# Designing a nanobody against leucyl/phenylalanyl-tRNA--protein transferase

The target is the leucyl/phenylalanyl-tRNA--protein transferase of Candidatus Marinarcus aquaticus, or possibly one domain of it. The site combines helices, strands and loops, and the binder is a 120-residue nanobody.

Target sequence: MQFEYALLDFKELHVSKKVQSLLDKHTFTLVKNERFEEVIQQINGYHKDSWLLPQYTQILKTLFKTPSRDFELCSFELIEKKSNQLIAGELGYCIGKTYTSLTGFFKKEAQYNNCGKLQLVMLAHYLEQHDFDLWNLGHACMSYKIDLGAKVYQREAFLKRWFKAII

Starting nanobody: EVQLVESGGGLVQAGGSLRLSCAASGFLDIDDLLTWYRQAPGKEREWVAAILNNGKTVYADSVKGRFTISRDNSKNTVYLQMNSLKPEDTAVYYCNVLRFDGGPDEEPYWGQGTQVTVSS

Computed backbone of the complex, before any changes:
Amino acid sequence: MQFEYALLDFKELHVSKKVQSLLDKHTFTLVKNERFEEVIQQINGYHKDSWLLPQYTQILKTLFKTPSRDFELCSFELIEKKSNQLIAGELGYCIGKTYTSLTGFFKKEAQYNNCGKLQLVMLAHYLEQHDFDLWNLGHACMSYKIDLGAKVYQREAFLKRWFKAII
Amino acid sequence: EVQLVESGGGLVQAGGSLRLSCAASGFLDIDDLLTWYRQAPGKEREWVAAILNNGKTVYADSVKGRFTISRDNSKNTVYLQMNSLKPEDTAVYYCNVLRFDGGPDEEPYWGQGTQVTVSS
């Protein structure tokens, strides 16, 4: 069995000029675990073929309510400060010093261009500030992960890093 | 491939106990979540309990305190101990595997189901 994983080392983060401009405006804030239910609802409406099916939602809600050092389900929320609107977000989980992204959404209106990437950049800053060792972005086939600065690891190399970081 | 076989269902009186088993064959990954669902006639399948490969357990509110999920790694088997059974627990019980690892999208693995009938 052979898997490829997109991992981000935070010092390798790439921030495009467009995203840097959004950061410099200070229009948005990133928060954690403040709108979990709304993130679930937005993800379900966003993805036509999401693995986040209704039968998994109850499990996710229960995991969110019962965090532990061995597993914490998290939501992250990109909020427009003036409107208090949820613009982008994702679900992921923490094990030790690792964070793994599961799925997310972003608003596609033109005024929110690049806010999906902004959410990822601000999440990278959050994870680095909280001493995470790595960000597992999952399946390597999506170009935005590489554009963000992630690198592709084969399963054996990934597992060596992952097992070290979850202690 | 992963194959799932449920067993241990049957007829029991209210207040009684049953133990369901789910034997898995094939490869289970480090983040795989082994779960029990149930489906009563005319209702949607609902989640009952789950256990992570590292032993963390979670339960639906309707069964918390009455049901216990566990696993025997040597037999690659997951159990659901059901105590204080109620007629409302009558359903076909299914086990499946949910993958959390951020890899390729995969359909859940479903077992064949085992009937539990709780008489009053």
């Amino acid at each position: 069995m052979q898997f490829e994983y997109a991992l981000l080392d935070f010092k390798e983060l790439h921030v495009s000029k467009k995203v840097q401009s959004l950061l410099d405006k200070h229009t948005f804030t990133l928060v954690k675990n403040e709108r979990f239910e709304e993130v679930i609802q937005q993800i379900n409406g966003y993805h036509k073929d999401s693995w986040l099916l209704p039968q998994y939602t109850q499990i996710l809600k229960t995991l969110f309510k019962t965090p532990s050092r061995d597993f914490e389900l998290c939501s992250f929320e990109l909020i427009e400060k003036k409107s208090n609107q949820l613009i982008a977000g994702e679900l992921g989980y923490c094990i030790g010093k690792t964070y793994t992204s599961l799925t997310g959404f972003f608003k596609k209106e033109a005024q929110y261009n690049n806010c999906g990437k902004l959410q990822l950049v601000m999440l990278a800053h959050y994870l680095e500030q909280h001493d995470f060792d790595l960000w597992n972005l999952g399946h390597a086939c999506m170009s935005y992960k590489i554009d963000l600065g992630a690198k592709v690891y084969q399963r054996e190399a990934f597992l060596k890093r992952w097992f070290k970081a979850i202690i | 491939e992963v194959q799932l076989v449920e067993s241990g269902g049957g007829l029991v009186q209210a207040g009684g106990s049953l133990r369901l088993s789910c034997a898995a064959s094939g490869f289970l990954d480090i983040d795989d979540l082994l779960t029990w669902y149930r489906q009563a006639p005319g209702k949607e399948r609902e989640w009952v309990a789950a256990i992570l490969n590292n032993g963390k357990t979670v339960y639906a509110d309707s069964v918390k305190g009455r049901f216990t999920i566990s696993r025997d790694n040597s037999k690659n088997t997951v159990y659901l101990q059901m105590n204080s059974l109620k007629p409302e627990d009558t359903a076909v019980y299914y086990c499946n595997v949910l993958r959390f690892d951020g890899g390729p999208d995969e359909e859940p693995y479903w077992g064949q189901g085992t009937q539990v009938t709780v008489s009053s």

Both chains are numbered sequentially, without an antibody numbering scheme. All structures are predicted, and every verdict on binding is computed from them rather than measured. Each round makes replacements in the parent sequence, the best design so far.

## Round 1: D29Y + I30V

In the binder's CDR1, D29 forms a salt bridge with target R155, and I30 rests against target W162. The model says D29Y + I30V weakens the interface.

The variant has no reliable pose. Losing the charge pair or shortening the hydrophobic side chain could be responsible, and the two cannot be separated. The parent stays.

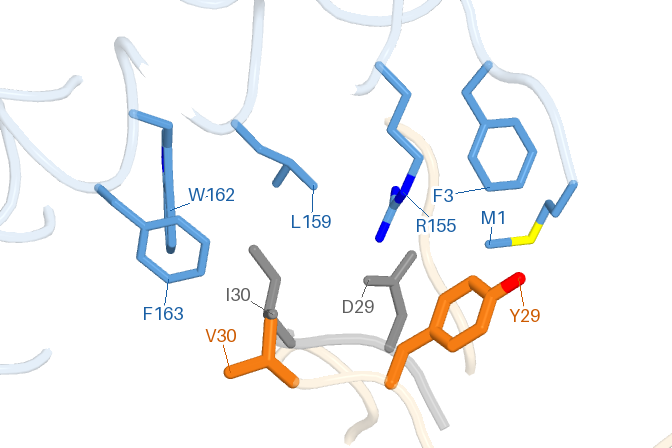
D29Y + I30V is laid onto the parent's pose near target R155 and W162, with old side chains gray, new ones orange and target residues blue. Throughout, dashed lines are the polar contacts of just the one model drawn; some don't hold up in repeat predictions, and the text doesn't count them.

## Round 2: L98W

Binder L98, in CDR3, lies against target Y56. Taken on its own, L98W appears to disfavor binding in the prediction.

No convincing pose emerges. The large indole ring may not fit where leucine does, and the replacement is dropped.

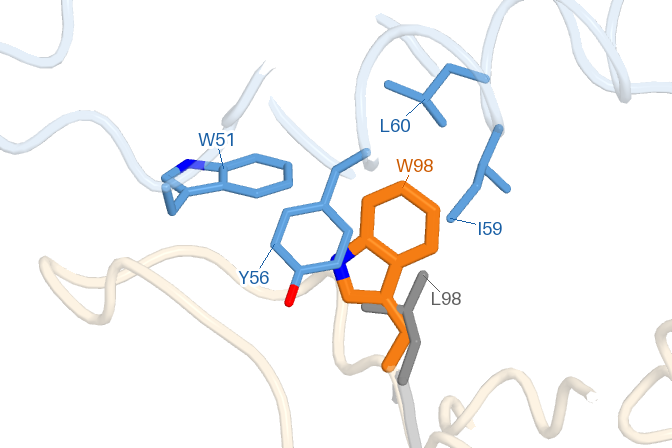
L98W is shown with target W51, Y56, I59 and L60.

## Round 3: P108E

Binder P108, later in CDR3, also contacts target Y56. Compared with the parent sequence, P108E produces tighter predicted binding.

Glutamate keeps that contact and adds a hydrogen bond to the tyrosine, which proline cannot make and which plausibly explains the gain. The pose also shifts: binder F27, D29 and N54 reach target F3, Y5 and I95 respectively, while the framework loses a hydrogen bond to target Q55 and contact with target T62. P108E is carried forward.

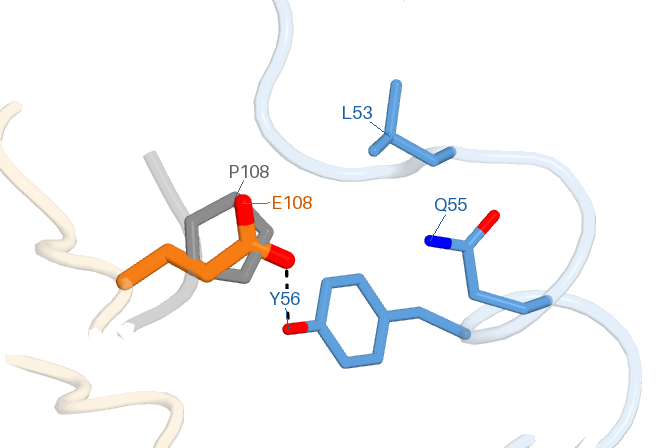
P108E is shown beside target Q55 and Y56, with the old binder laid onto the new pose.

## Round 4: L52S + G102E

Binder L52, in CDR2, touches target L63 and F71. Binder G102, in CDR3, makes a backbone-to-backbone hydrogen bond with target L102. The model says L52S + G102E greatly weakens the interface.

The binder cannot be placed with confidence. Serine gives up hydrophobic surface, while glutamate may crowd a close backbone pairing, so either could be at fault. Neither is kept.

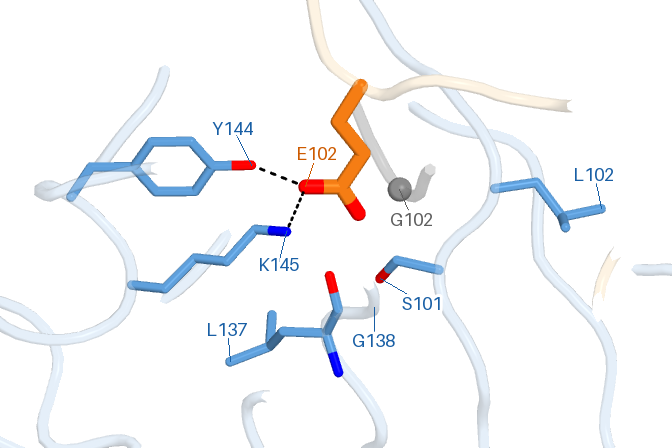
G102E is shown among target S101, L102, Y144 and K145.

## Round 5: G103E + E106A

In CDR3, binder G103 only grazes target L102, T103 and Y144. Binder E106 lies against target W51 and hydrogen-bonds to target T103. Taken together, G103E + E106A appears to favor binding in the model.

The new E103 packs against target T103 and hydrogen-bonds to target Y144 and the backbone of target G104. Binder A106 gives up its hydrogen bond but still touches the tryptophan, and the framework regains the contacts lost in round 3. The acid may be better placed at 103, although neither replacement is tested alone. Both join the parent sequence.

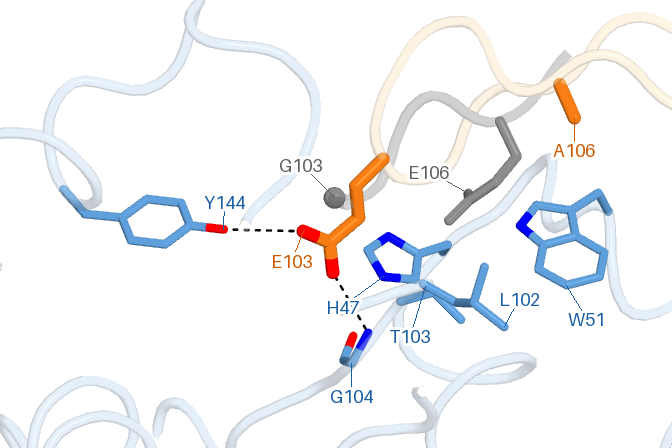
G103E + E106A is shown with target W51, T103, G104 and Y144.

## Round 6: E108G

Binder E108 both packs against and hydrogen-bonds to target Y56. Relative to the parent sequence, E108G produces looser predicted binding.

Glycine makes no lasting contact, and binder E103 loses its bond to target G104. Read with round 3, this suggests that the glutamate side chain itself contributes, beyond any benefit of removing proline. E108 stays.

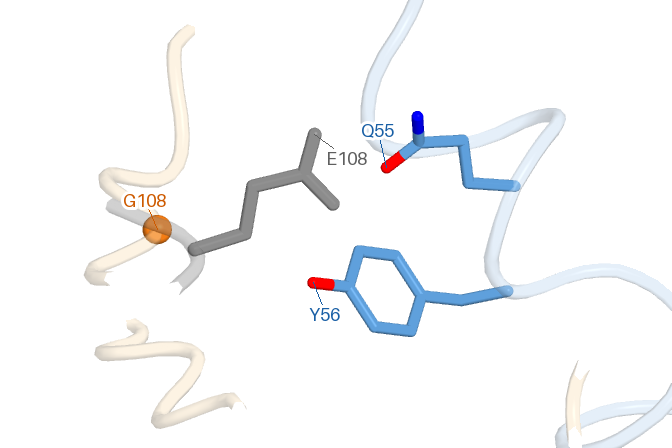
E108G is shown beside target Q55 and Y56.

## Round 7: I30R + L98T

Binder I30 sits against target L159, W162 and F163, and binder L98 against target W51 and Y56. The model says I30R + L98T sharply weakens the interface.

There is no dependable pose to inspect. Both replacements put polar groups against largely hydrophobic surfaces, a likely cost that cannot be assigned to just one. The parent is unchanged.

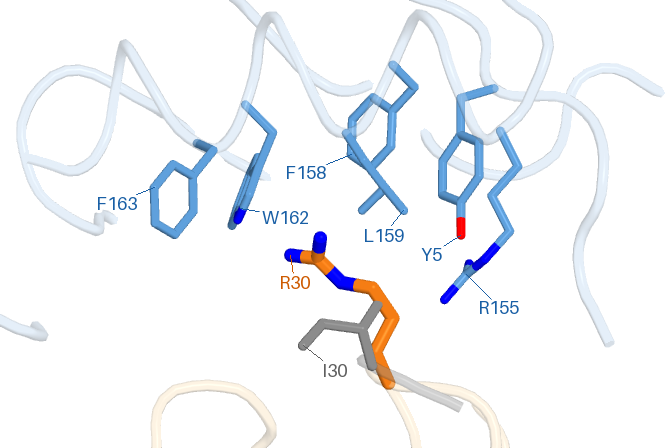
I30R is shown near target R155, F158, L159, W162 and F163.

## Round 8: N53Q + F100S

Binder N53, in CDR2, hydrogen-bonds to target Y93 and touches target W162. Binder F100, in CDR3, packs against target W51 and L102. As a pair, N53Q + F100S appears to strongly disfavor predicted binding.

The pose is again uncertain. Serine cannot cover the surface that a phenyl ring does, and the longer glutamine may misplace its amide. Both are discarded.

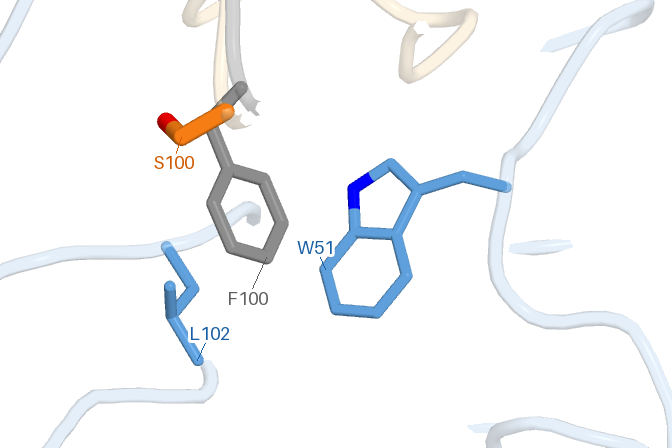
F100S is laid onto the parent's pose beside target W51 and L102.

## Round 9: F27I + D29R

In CDR1, binder F27 touches target M1, and binder D29 pairs with target R155. Compared with the parent sequence, F27I + D29R produces roughly equivalent predicted binding.

Isoleucine finds no steady partner, arginine lies against target F3, and binder E103 loses hydrogen bonds to target G104 and Y144. Since even a charge reversal is tolerated, the salt bridge seems dispensable in this parent. With no gain, the pair is not adopted.

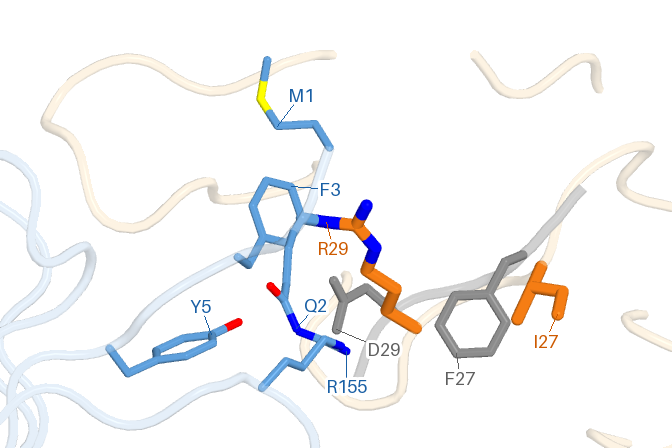
F27I + D29R is shown with target M1, F3, Y5 and R155.

## Round 10: D31N + G55I

Binder D31, in CDR1, now only brushes target Y5 and Y93, and binder G55, in CDR2, has no stable contact. The model says D31N + G55I greatly strengthens the interface.

Binder N31 hydrogen-bonds to target Y93, and binder I55 packs against target I95. Nearby, binder I30 trades target L159 and F163 for F158, and binder L33 meets target I59. A neutral amide may be easier to bury than a carboxylate, and isoleucine adds hydrophobic contact where there was none. Their shares of the gain are unknown, and both are carried forward.

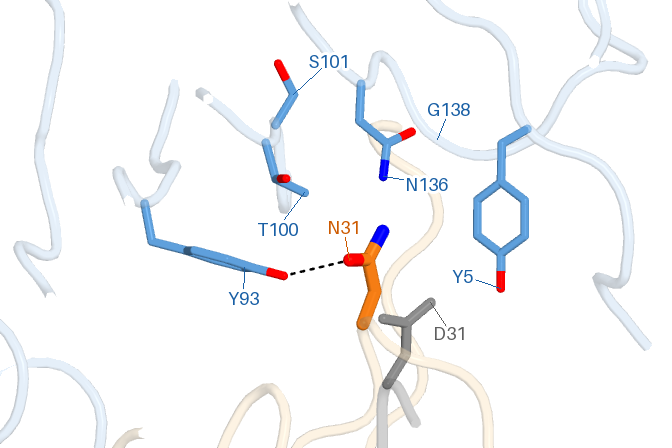
D31N is shown with target Y5, Y93, T100 and N136.

## Round 11: V58M + F100H

Binder V58, in CDR2, rests on target T62 and L63, while binder F100 contacts target W51, L102 and T103. Taken together, V58M + F100H appears to disfavor binding in the prediction.

Methionine keeps valine's partners and adds target I59. Histidine hydrogen-bonds to target Y56 but leaves target W51, and binder W47 loses target T62. The new contacts may not repay the lost aromatic packing, though the methionine could also be costly. The parent stands.

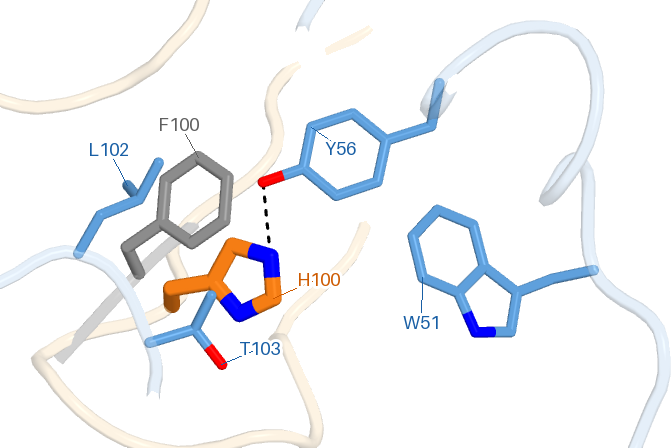
F100H is shown with target W51, Y56, L102 and T103.

## Round 12: R99G + F100D

In CDR3, binder R99 scarcely reaches target M1, and binder F100 lies against target W51, L102 and T103. Against the parent sequence, R99G + F100D produces much looser predicted binding.

Glycine has no steady contact, and aspartate only grazes target H139. Binder I30 also loses target W162. Every variant lacking F100 fares worse, which suggests a need for its hydrophobic ring, although each carries a second replacement. This pair is dropped.

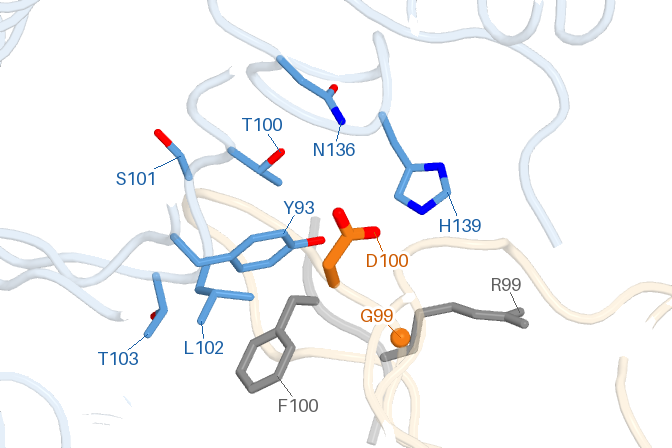
R99G + F100D is shown near target Y93, L102, T103 and H139.

## Round 13: L28I + D101R

Binder L28, in CDR1, makes only glancing contact with target R155. Binder D101, in CDR3, rests on target H139 and uses its backbone to hydrogen-bond with that residue and target K145. The model says L28I + D101R leaves the interface about as strong.

Isoleucine has no lasting contact, and arginine preserves all of the aspartate's interactions. Backbone hydrogen bonds need no particular side chain, which probably explains the tolerance. The parent is retained.

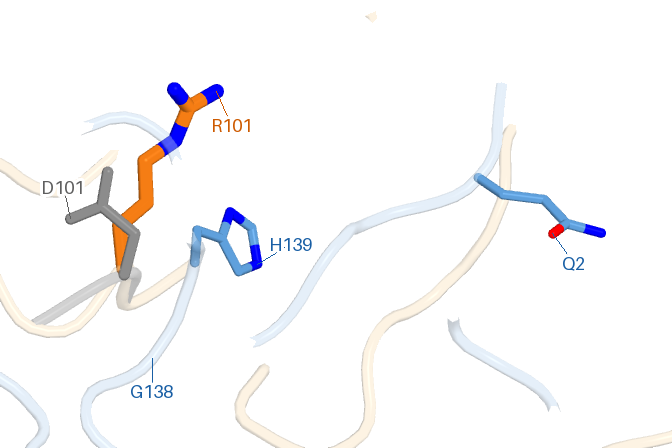
D101R is shown with target Q2, G138 and H139.

## Round 14: V58Y

Binder V58 packs against T62 and L63 on a target helix. Taken on its own, V58Y appears to strongly disfavor binding in the model.

Tyrosine touches the threonine but loses the leucine. Its rigid ring is probably too bulky to settle against the helix as valine does. V58 stays.

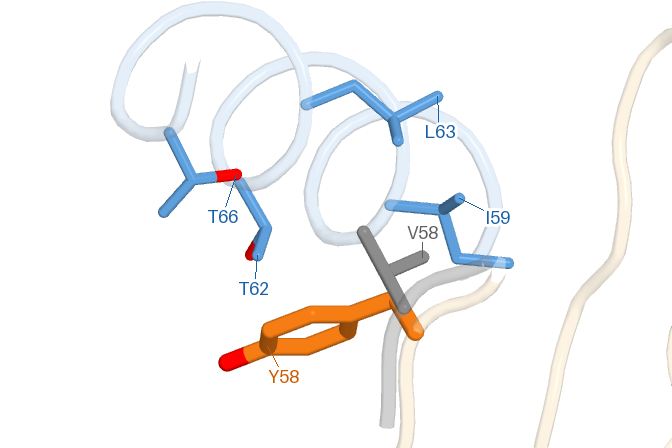
V58Y is shown with target I59, T62, L63 and T66.

## Round 15: I55M + L98V

Binder I55 contacts target I95, and binder L98 contacts target W51 and Y56. Compared with the parent sequence, I55M + L98V produces about the same predicted binding.

Both new residues keep those partners, and binder W110 gains contact with target Y56. These positions seem to allow some exchange among aliphatic side chains, but the parent stays in place.

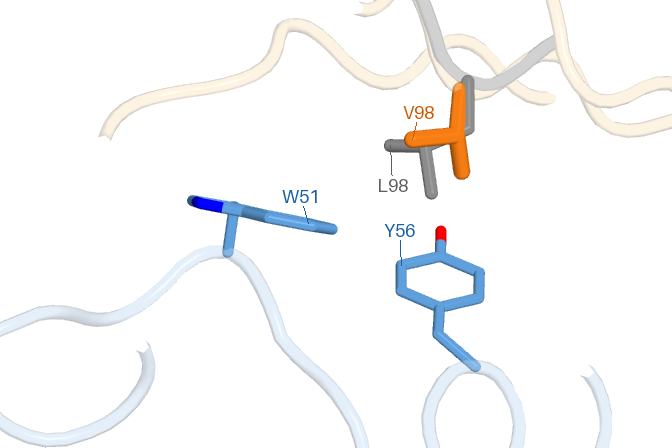
L98V is shown beside target W51 and Y56.

## Round 16: K56L + L98M

Binder K56, in CDR2, lies along target L63 and F71 and hydrogen-bonds to the backbone of target T66. Binder L98 packs against target W51 and Y56. The model says K56L + L98M greatly weakens the interface.

Leucine keeps only target F71. Methionine retains both aromatic partners, but neighboring CDR3 residues lose contacts with target T103 and K145. Lysine's pairing of a long carbon chain with a hydrogen-bonding tip may matter, though the methionine could be disturbing CDR3. Neither is kept.

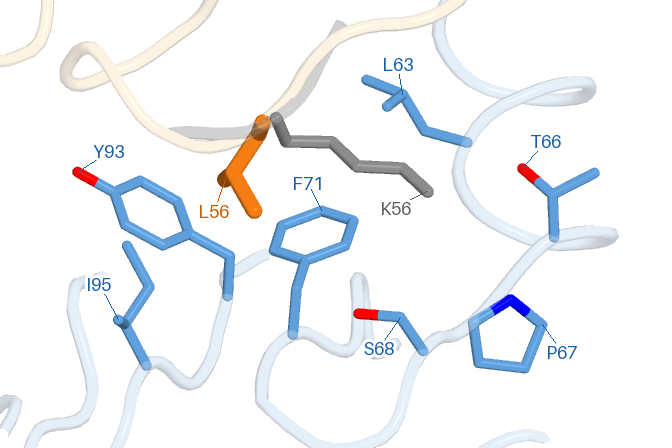
K56L is shown with target L63, T66, S68 and F71.

## What this target wants from a binder

The best design comes from round 10 and carries D31N + G55I + G103E + E106A + P108E. Its modelled interface is confident, and its predicted binding is far better than the start's.

Final nanobody: EVQLVESGGGLVQAGGSLRLSCAASGFLDINDLLTWYRQAPGKEREWVAAILNNIKTVYADSVKGRFTISRDNSKNTVYLQMNSLKPEDTAVYYCNVLRFDGEPDAEEYWGQGTQVTVSS

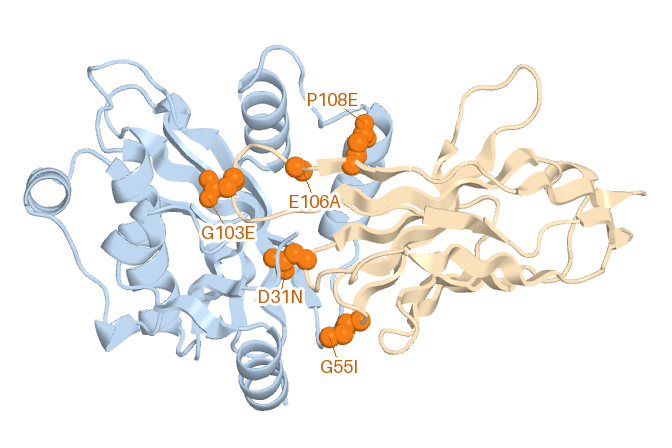
The final complex shows the target in pale blue and the binder in pale orange, with side chains that differ from the start as orange spheres.

In CDR3, the predictions favor a moderate aliphatic residue at 98 and phenylalanine at 100, both against target W51. They favor glutamate at 108 for target Y56 and, together with alanine at 106, glutamate at 103 for target Y144 and K145. Binder positions 101 and 102 bond through their backbones, and the successful designs keep glycine at 102.

In CDR1 and CDR2, they favor hydrophobic I30 against target W162, asparagines at 31 and 53 for target Y93, and isoleucine or methionine at 55 for target I95. Binder L52, K56 and a compact V58 cover the patch around target L63 and F71. Positions 27 to 29 look more forgiving.

The clearest things to avoid are bulky aromatics at 58 and 98 and glycine at 108. On the weaker evidence of paired replacements, the predictions also disfavor polar or charged residues at 30, 52, 98 and 100, and the loss of lysine at 56.